The target is the urease accessory protein UreE from Gammaproteobacteria, which helps deliver nickel to urease. Its site is a surface of strands and adjoining loops, where nonpolar side chains lie among polar and charged ones.

Target sequence: MWVFDRTAAQEADPDCSVSLPYDKRVRGRVRIHLDNDQGVAGIHVPRGELLRDGDKLASADGHVLLIHAEPESVSVASTDNALLFARACYHVGNRHTQVQIESNRLMYLHDHVLDDMLSSLGLTVVSQQWPFEPESGAYAVGHGHGHGHGHGHSDEHHHRHDTDHYDPHQVNRNGHEASSKC

The starting design is a 70-residue minibinder: SNMSRYERERRIMRLKKEINLLEQLIAVLREKLAAAEKAGDEKRAAEIRKEIASLEREREASIAELKALQ

A model of the two together, with the target as the first chain:
């Protein structure tokens, strides 16, 4: 059984592919059935990093896996009223829901409670099979705790200086700048 | 170099799904428009007509992009 545990180059030709829903693309460690009946494989990557449509992973043996975002039951709430849209995003964010935000549209995994709430606010809500890819760094909504946490990560990259401290890029055992304060 | 056929096919599939989504939104709004018109709610009807027009423009743009890729 192949185990895909590292990033492959964007230009690498894939040997196989898999179509996965969001919950498997964010799990980090998951057993999968390859497309075209090519058998069973494993994905072993860091938990919490979303595998996006078009991402490529490699096995230790150099096999390349192409990730497809499988369409799944998604609710889409739409309005062209900018204030209403901003309020909708705020209310959904308070409910710790992963959201995909596009121009004038808010998408989330199908949820009758959110559908009813957003319809009551005045958005038009429909259900569709959609490849769900929420933006975790810019528009992500937390799970009940880190409301204020999720934001800066995407633009600062890596963790905070202090925590990555020993920056995984280069194990500066001489980590001088990081230790300046530690 | 030949752009990945997977990337082209993914983009085509994405556009087709977006067009279908826009058609679905427009259909729901047309029903809401008819209800607002029947109720005499002209302020709401005008708002809905503007939203439909915006979605129609978006749909037309997506169709044009899809045609260019096929």
């Amino acid at each position: 059984m192949w185990v895909f545990d590292r990033t492959a180059a964007q230009e690498a030709d894939p040997d196989c592919s898999v179509s996965l829903p969001y919950d498997k693309r964010v799990r980090g460690r998951v057993r999968i059935h390859l497309d075209n009946d090519q058998g069973v494989a494993g994905i072993h990557v860091p938990r919490g990093e979303l595998l996006r449509d078009g991402d490529k992973l490699a096995s230790a043996d150099g096999h390349v896996l192409l990730i497809h975002a499988e369409p799944e039951s998604v609710s889409v709430a739409s309005t062209d009223n900018a204030l209403l849209f901003a309020r909708a995003c705020y209310h959904v964010g308070n409910r710790h829901t992963q959201v995909q935000i596009e121009s004038n549209r808010l998408m989330y995994l199908h949820d009758h409670v959110l559908d009813d709430m957003l319809s009551s606010l005045g958005l038009t809500v429909v259900s569709q099979q959609w490849p769900f890819e929420p933006e975790s760094g810019a528009y992500a909504v937390g799970h009940g705790h880190g409301h204020g946490h999720g934001h800066g990560h995407s633009d600062e990259h890596h963790h905070r200086h202090d925590t990555d401290h020993y920056d995984p890029h280069q194990v500066n055992r001489n980590g001088h700048e990081a230790s300046s304060k530690c | 170099s030949n752009m990945s056929r997977y990337e082209r096919e993914r983009r085509i599939m994405r556009l087709k799904k977006e067009i279908n989504l826009l058609e679905q939104l427009i259909a729901v709004l047309r029903e809401k428009l008819a209800a607002a018109e029947k109720a005499g709610d002209e302020k709401r009807a005008a708002e809905i007509r503007k939203e439909i027009a915006s979605l129609e423009r978006e749909r037309e743009a997506s169709i044009a992009e899809l045609k260019a890729l096929q």

The binder's first helix runs across target Pro71, Val76, Val126 and Trp130, while its second reaches target Asp80 and Arg105. All structures and effects described here are computed, and none has been confirmed by experiment. Each candidate is built on, and compared with, the best design so far, called the reference.

What happens with Asn20Tyr/Leu29Tyr, which puts two aromatic rings on the first helix?

Prediction: The modelled interaction gets much weaker. In the reference, Asn20 grazes target Gln128 and Leu29 rests against target Thr124. The tyrosines may be too bulky, but the candidate cannot be placed reliably, so its contacts are unknown.

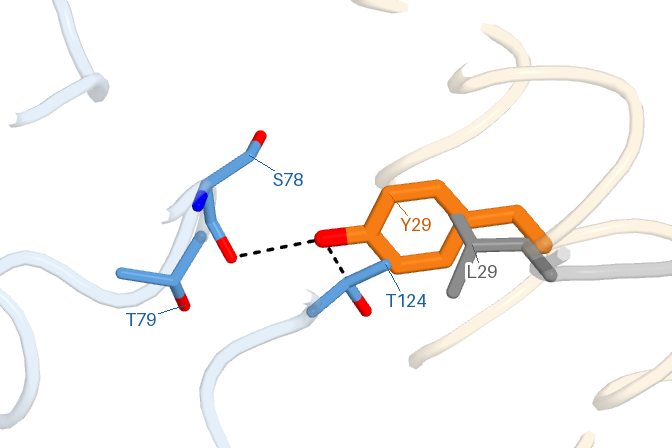
Leu29Tyr near target Ser78, Thr79 and Thr124, with the old side chain gray, the new one orange and target residues blue. Here and below, any dashes link polar atoms that lie close in one sampled model; the text counts only contacts that most of the models share.

How does Asn20Glu, a longer and negatively charged side chain, fare on its own?

Prediction: This candidate is predicted to bind more tightly and becomes the reference. Glu20 still only brushes target Gln128, so its own contact does not explain the gain. Elsewhere, binder Arg14 gains a salt bridge to target Asp53 and contact with target Pro131, while binder Leu21 leaves target Gln128. The benefit may be indirect.

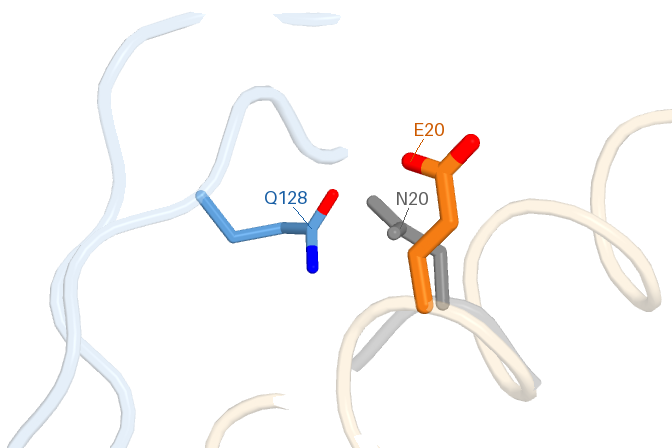
Asn20Glu beside target Gln128.

What if Glu20Asp keeps that charge but shortens the side chain?

Prediction: The edit is predicted to impair binding, so Glu20 stays. Either acid makes only marginal contact with target Gln128, but binder Lys17 now loses a hydrogen bond to the backbone of target Gln129. Length, or glutamate's greater preference for helices, may matter beyond charge.

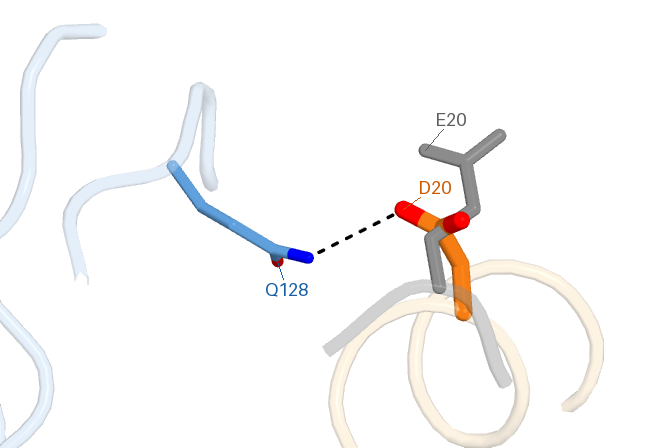
Glu20Asp beside target Gln128.

What does Lys32Ile/Glu51Phe/Glu58Gly do by removing charges from both helices?

Prediction: Much weaker binding is expected. The reference has Lys32 hydrogen bonding to target Thr124, Glu51 near the like charge of target Asp80, and Glu58 in a salt bridge with target Arg105. Lost polar contacts and a helix-loosening glycine could outweigh any relief of repulsion, though no dependable structure shows this.

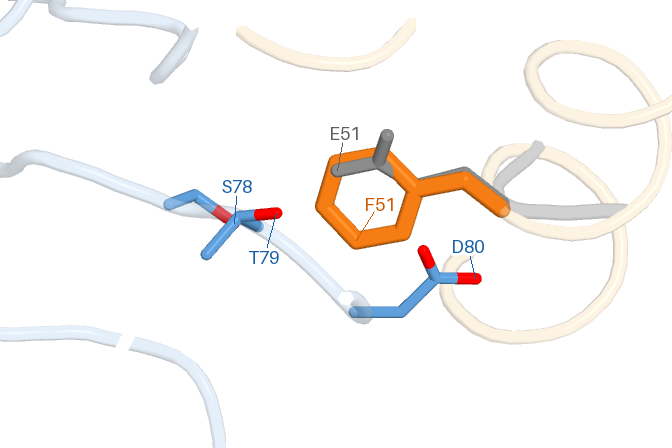
Glu51Phe, laid onto the reference pose, near target Ser78, Thr79 and Asp80.

And Arg14Gln/Glu18Val/Glu51Asp, which shortens three charged side chains and neutralizes two?

Prediction: The modelled interaction weakens greatly, and the binder's position becomes uncertain. Glutamine cannot reproduce the salt bridges from Arg14 to target Asp53 and Glu133, nor valine that from Glu18 to target Arg105. Asp51 meanwhile retains the charge that faced target Asp80. Any of these edits could contribute.

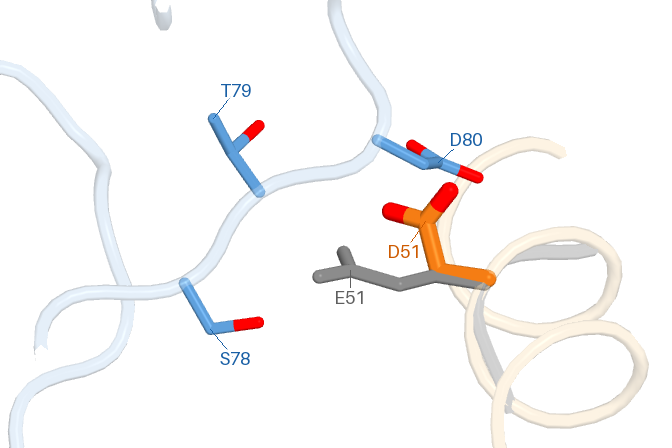
Glu51Asp, overlaid on the reference pose, with target Ser78, Thr79 and Asp80.

How does the middle of the interface respond to the nonpolar swaps Leu21Ile/Leu25Met?

Prediction: The candidate is predicted to bind far more weakly. Ile21 keeps leucine's contacts with target Val76 and Trp130 and adds Gln128; Met25 keeps target Ser78, Thr124 and Val126 and adds Val76. However, binder Glu18 loses its salt bridge to target Arg105 and approaches the negative target Glu102, while binder Arg10 and Arg14 lose packing. These changes may outweigh the local gains.

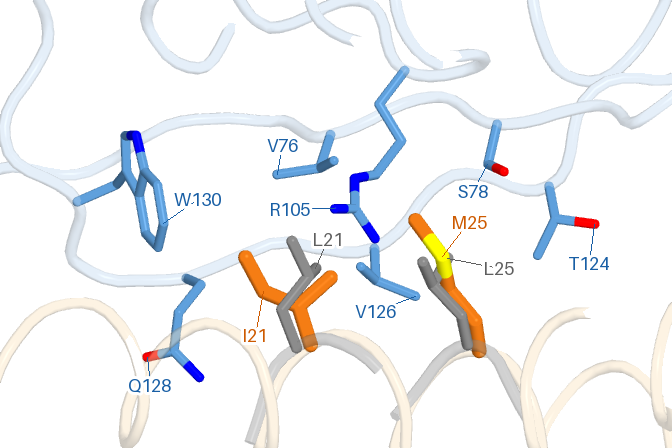
Leu21Ile and Leu25Met among target Val76, Ser78, Val126 and Trp130.

Near the start of the first helix, what comes of Tyr6Phe/Arg10Glu?

Prediction: The pair is predicted to impair binding severely, leaving no trustworthy arrangement. Tyr6 lies against target Pro14 and Leu66 in the reference, while Arg10 pairs with target Asp53 and hydrogen bonds to target His68 and the Ala69 backbone. Placing an acid opposite an acid is the likelier cause, though it is not isolated.

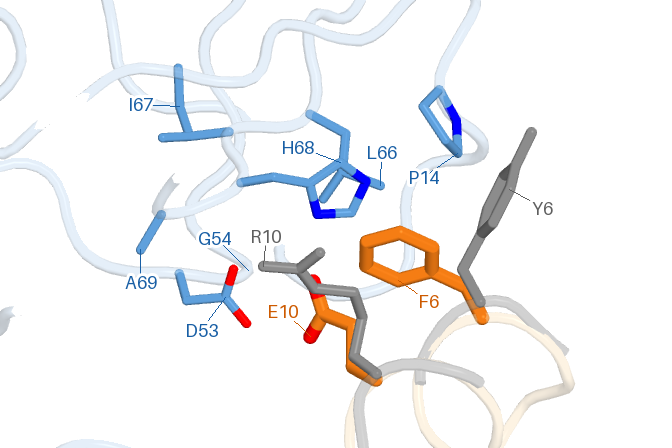
Tyr6Phe and Arg10Glu, laid onto the reference pose, near target Pro14, Asp53, Leu66 and His68.

What about Lys17Leu/Leu21Ile/Leu25Met, which adds a leucine to the earlier nonpolar pair?

Prediction: The modelled interaction gets stronger, and all three edits enter the reference. Leu17 gives up lysine's hydrogen bond to the target Gln129 backbone but still covers target Pro71 and Trp130. Ile21 and Met25 sit much as in the earlier pair, and this time binder Glu18 keeps its salt bridge. Only Lys17Leu separates the two candidates, so it accounts for the reversal, probably because an uncharged, nonpolar side chain suits those rings.

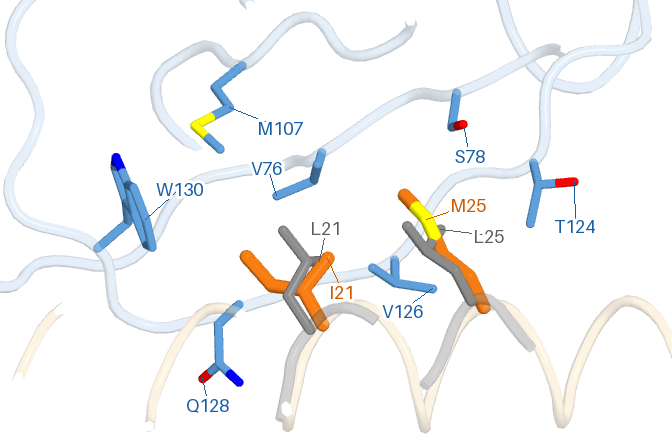
Leu21Ile and Leu25Met among target Val76, Met107, Val126 and Trp130.

Where does Leu17His/Met25Arg/Glu51Arg lead?

Prediction: It leads to much weaker modelled binding, with no reliable placement. Arg51 could in principle complement target Asp80. But histidine brings polarity to the position facing target Pro71 and Trp130, and Arg25 brings charge where methionine meets target Val76 and Val126, plausibly spoiling the nonpolar center.

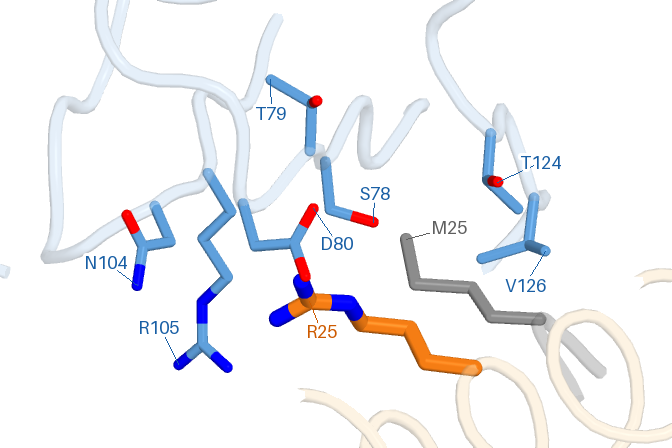
Met25Arg with target Ser78, Asp80, Arg105 and Val126.

What is the effect of Glu18Asn/Val28Tyr/Leu55Met, spread over both helices?

Prediction: Binding is predicted to be far weaker, and the binder shifts. Position 28 leaves target Thr124 for target Asp53 and Pro131, Asn18 lacks the salt bridge to target Arg105, and position 55 remains peripheral. Binder Tyr6, Arg10 and Leu17 all lose contacts. Perhaps the original arrangement cannot hold the tyrosine or spare the salt bridge.

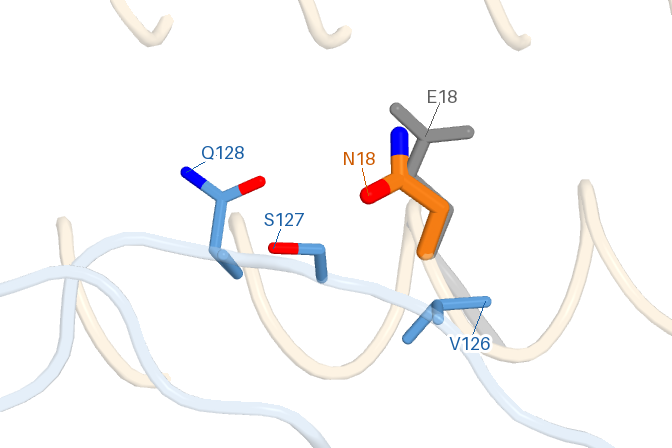
Glu18Asn near target Val126, Ser127 and Gln128, with the old binder laid onto the new pose.

How does Arg14Phe/Lys32Arg/Glu51Phe compare with the reference?

Prediction: The modelled interaction is much weaker, and its geometry is unresolved. In the reference, Lys32 only skims target Leu123 and Thr124, and Glu51 adjoins target Asp80. Arg14 touches target Pro131 and forms a salt bridge with target Glu133, which phenylalanine cannot do, making that edit a reasonable suspect.

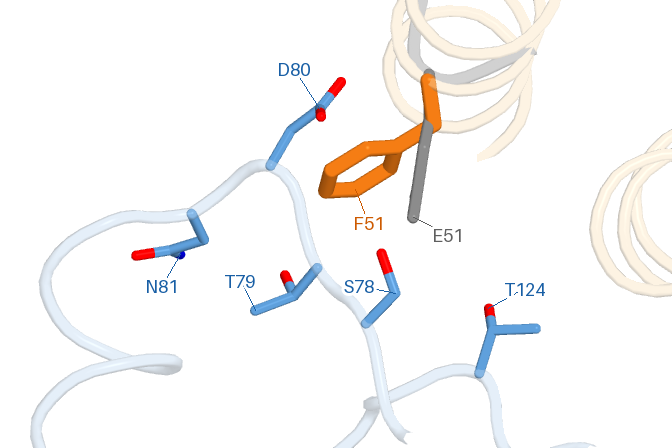
Glu51Phe, superimposed on the reference pose, near target Ser78, Asp80 and Asn81.

What follows from Arg10Lys/Arg14Ile, which keeps one of two positive charges?

Prediction: These edits are predicted to impair binding greatly, and no credible pose emerges. Lysine may not match the way Arg10 engages target Asp53, His68 and the Ala69 backbone at once, and Ile14 offers no charge to target Glu133. The two effects cannot be separated.

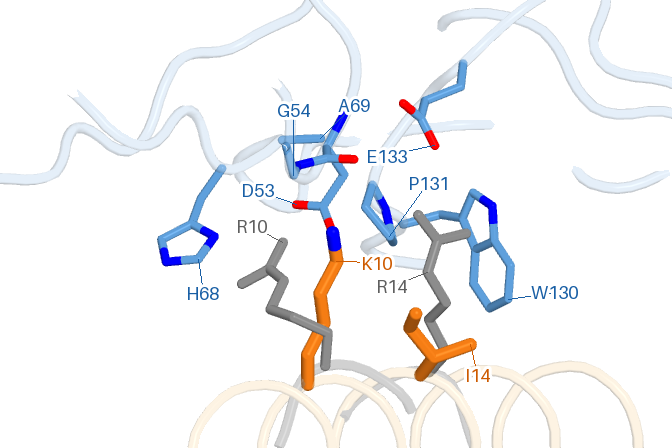
Arg10Lys and Arg14Ile, laid onto the reference pose, near target Asp53, His68, Pro131 and Glu133.

What if Gln24Lys/Ser54Arg adds a positive charge to each helix?

Prediction: The pair is predicted to improve binding and is carried forward. Lys24 preserves glutamine's contacts with target Val126 and the Ser127 backbone, adding a hydrogen bond to target Gln128. Where serine scarcely reaches target Asp80, Arg54 forms a salt bridge and also leans on target Asn104. Together these gains seem to outweigh the lost bridge between binder Glu58 and target Arg105.

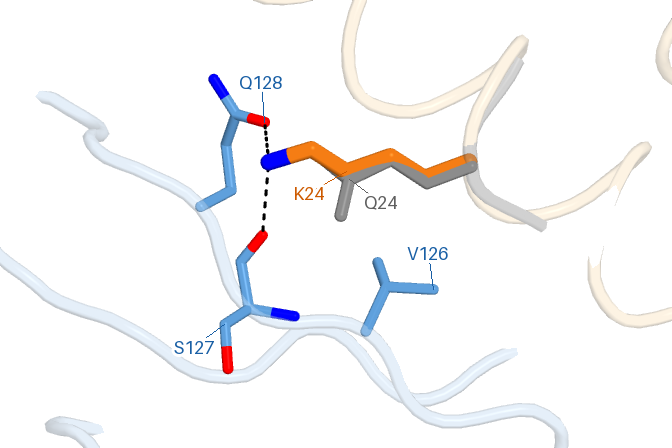
Gln24Lys beside target Val126, Ser127 and Gln128.

How do the shorter side chains of Leu17Ser/Lys24Gln/Arg54Leu perform?

Prediction: The candidate is expected to bind much more weakly. Ser17 touches target Trp130 but no longer Pro71, Gln24 lacks the hydrogen bond to target Gln128, and Leu54 meets target Asp80 without a salt bridge. Binder Glu58 regains target Arg105 as binder Glu18 loses it. The losses probably accumulate.

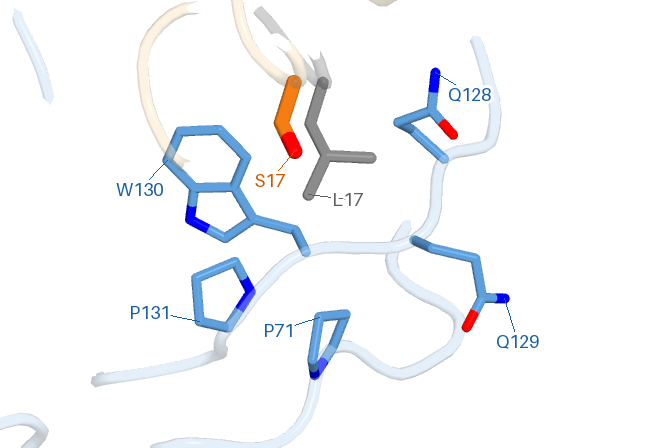
Leu17Ser near target Pro71, Trp130 and Pro131.

What should we expect from Ile21Asn/Glu51Tyr, which introduces two hydrogen bond donors?

Prediction: The modelled interaction gets far weaker. Asn21 hydrogen bonds to target Gln128 and the Gln129 backbone, and Tyr51 to target Ser78. Yet isoleucine's contacts with target Val76 and Trp130 disappear, and binder Lys24 and Arg54 also lose contacts. New hydrogen bonds appear to be poor compensation for nonpolar packing here.

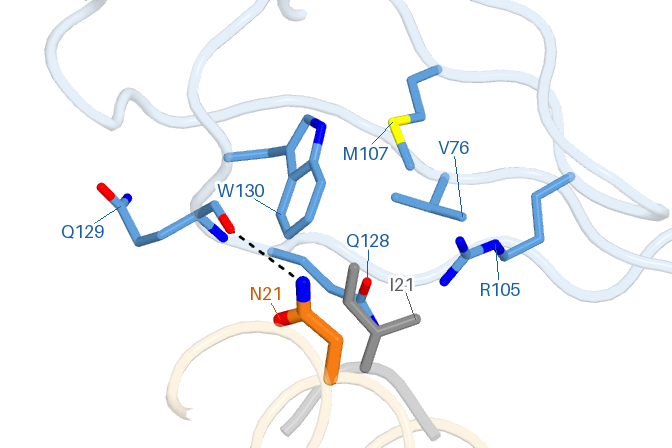
Ile21Asn among target Val76, Gln128, Gln129 and Trp130.

What happens when Arg11Met/Arg54Tyr replaces an arginine on each helix?

Prediction: Binding is predicted to weaken. Neither side chain at position 11 holds a lasting target contact. Tyr54 hydrogen bonds to target Asn104 but forfeits arginine's salt bridge with target Asp80, which offers the more visible explanation without excluding a role for Met11.

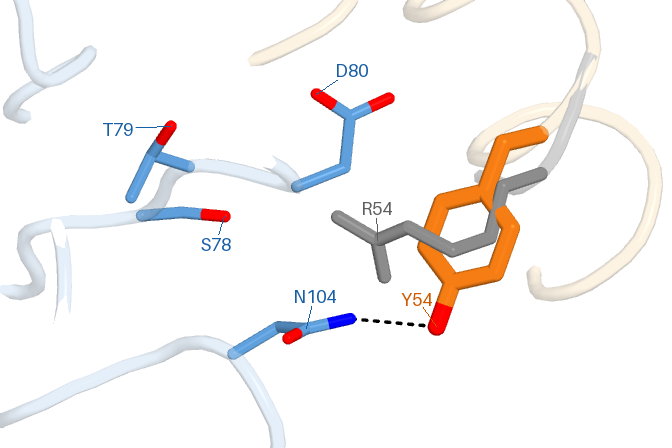
Arg54Tyr near target Ser78, Thr79, Asp80 and Asn104.

And the single charge reversal Arg11Glu?

Prediction: This edit is predicted to impair binding sharply. Glu11, like arginine, has no persistent target partner, but nearby binder Arg14 loses its salt bridge to target Asp53 and its contact with target Pro131. The new acid may draw Arg14 away, or make this end of the helix less attractive to the target's acids.

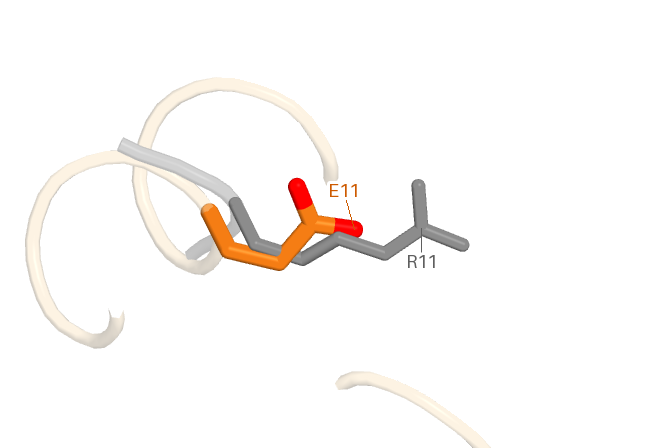
Arg11Glu, with the old binder laid onto the new pose and no target residue close enough to draw.

What does one extra carbon do in Val28Ile?

Prediction: The modelled interaction is essentially unchanged, and the reference keeps Val28. Both branched side chains rest against target Thr124, and the added carbon finds no new partner.

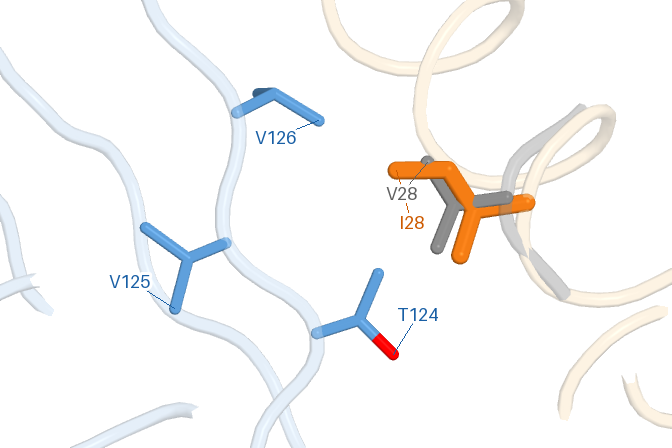
Val28Ile beside target Thr124, Val125 and Val126.

The best design overall carries Lys17Leu/Asn20Glu/Leu21Ile/Gln24Lys/Leu25Met/Ser54Arg. It is predicted to bind far more tightly than the starting design, with a confidently modelled interface.

Its sequence is: SNMSRYERERRIMRLKLEIEILEKMIAVLREKLAAAEKAGDEKRAAEIRKEIARLEREREASIAELKALQ

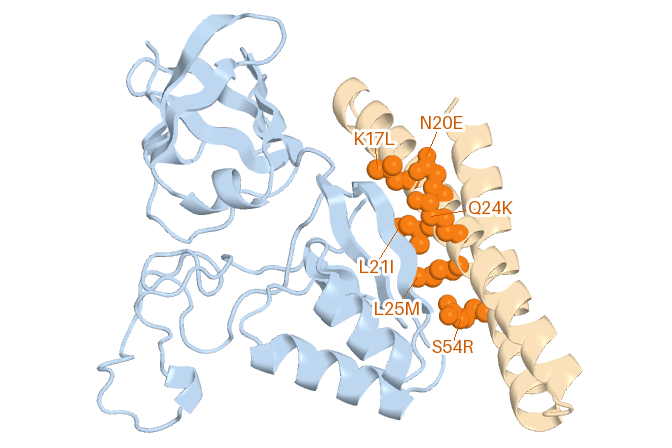
The whole final complex, with the target pale blue, the binder pale orange and side chains that differ from the start as orange spheres.

What, then, does this target want from a binder? The predictions favor a nonpolar stripe on the first helix: Leu17 against target Pro71 and Trp130, Ile21 against target Val76 and Trp130, and Met25 against target Val76 and Val126. The latter two are favored only in company with Leu17. At binder position 28, valine and isoleucine serve about equally.

Around that stripe, the predictions favor long, charged side chains. Binder Arg10 and Arg14 pair with target Asp53, Arg14 also with target Glu133, and binder Glu18 with target Arg105. Binder Glu20 and Lys24 hydrogen bond to target Gln128, while Arg54 on the second helix pairs with target Asp80.

Candidates that put polar residues in the stripe, replace the interface arginines or introduce aromatic rings along its edges are predicted to bind more weakly, although that evidence comes from combined edits. Single edits argue against shortening binder Glu20 to aspartate, and against glutamate at binder position 11, even though that position makes no steady contact with the target.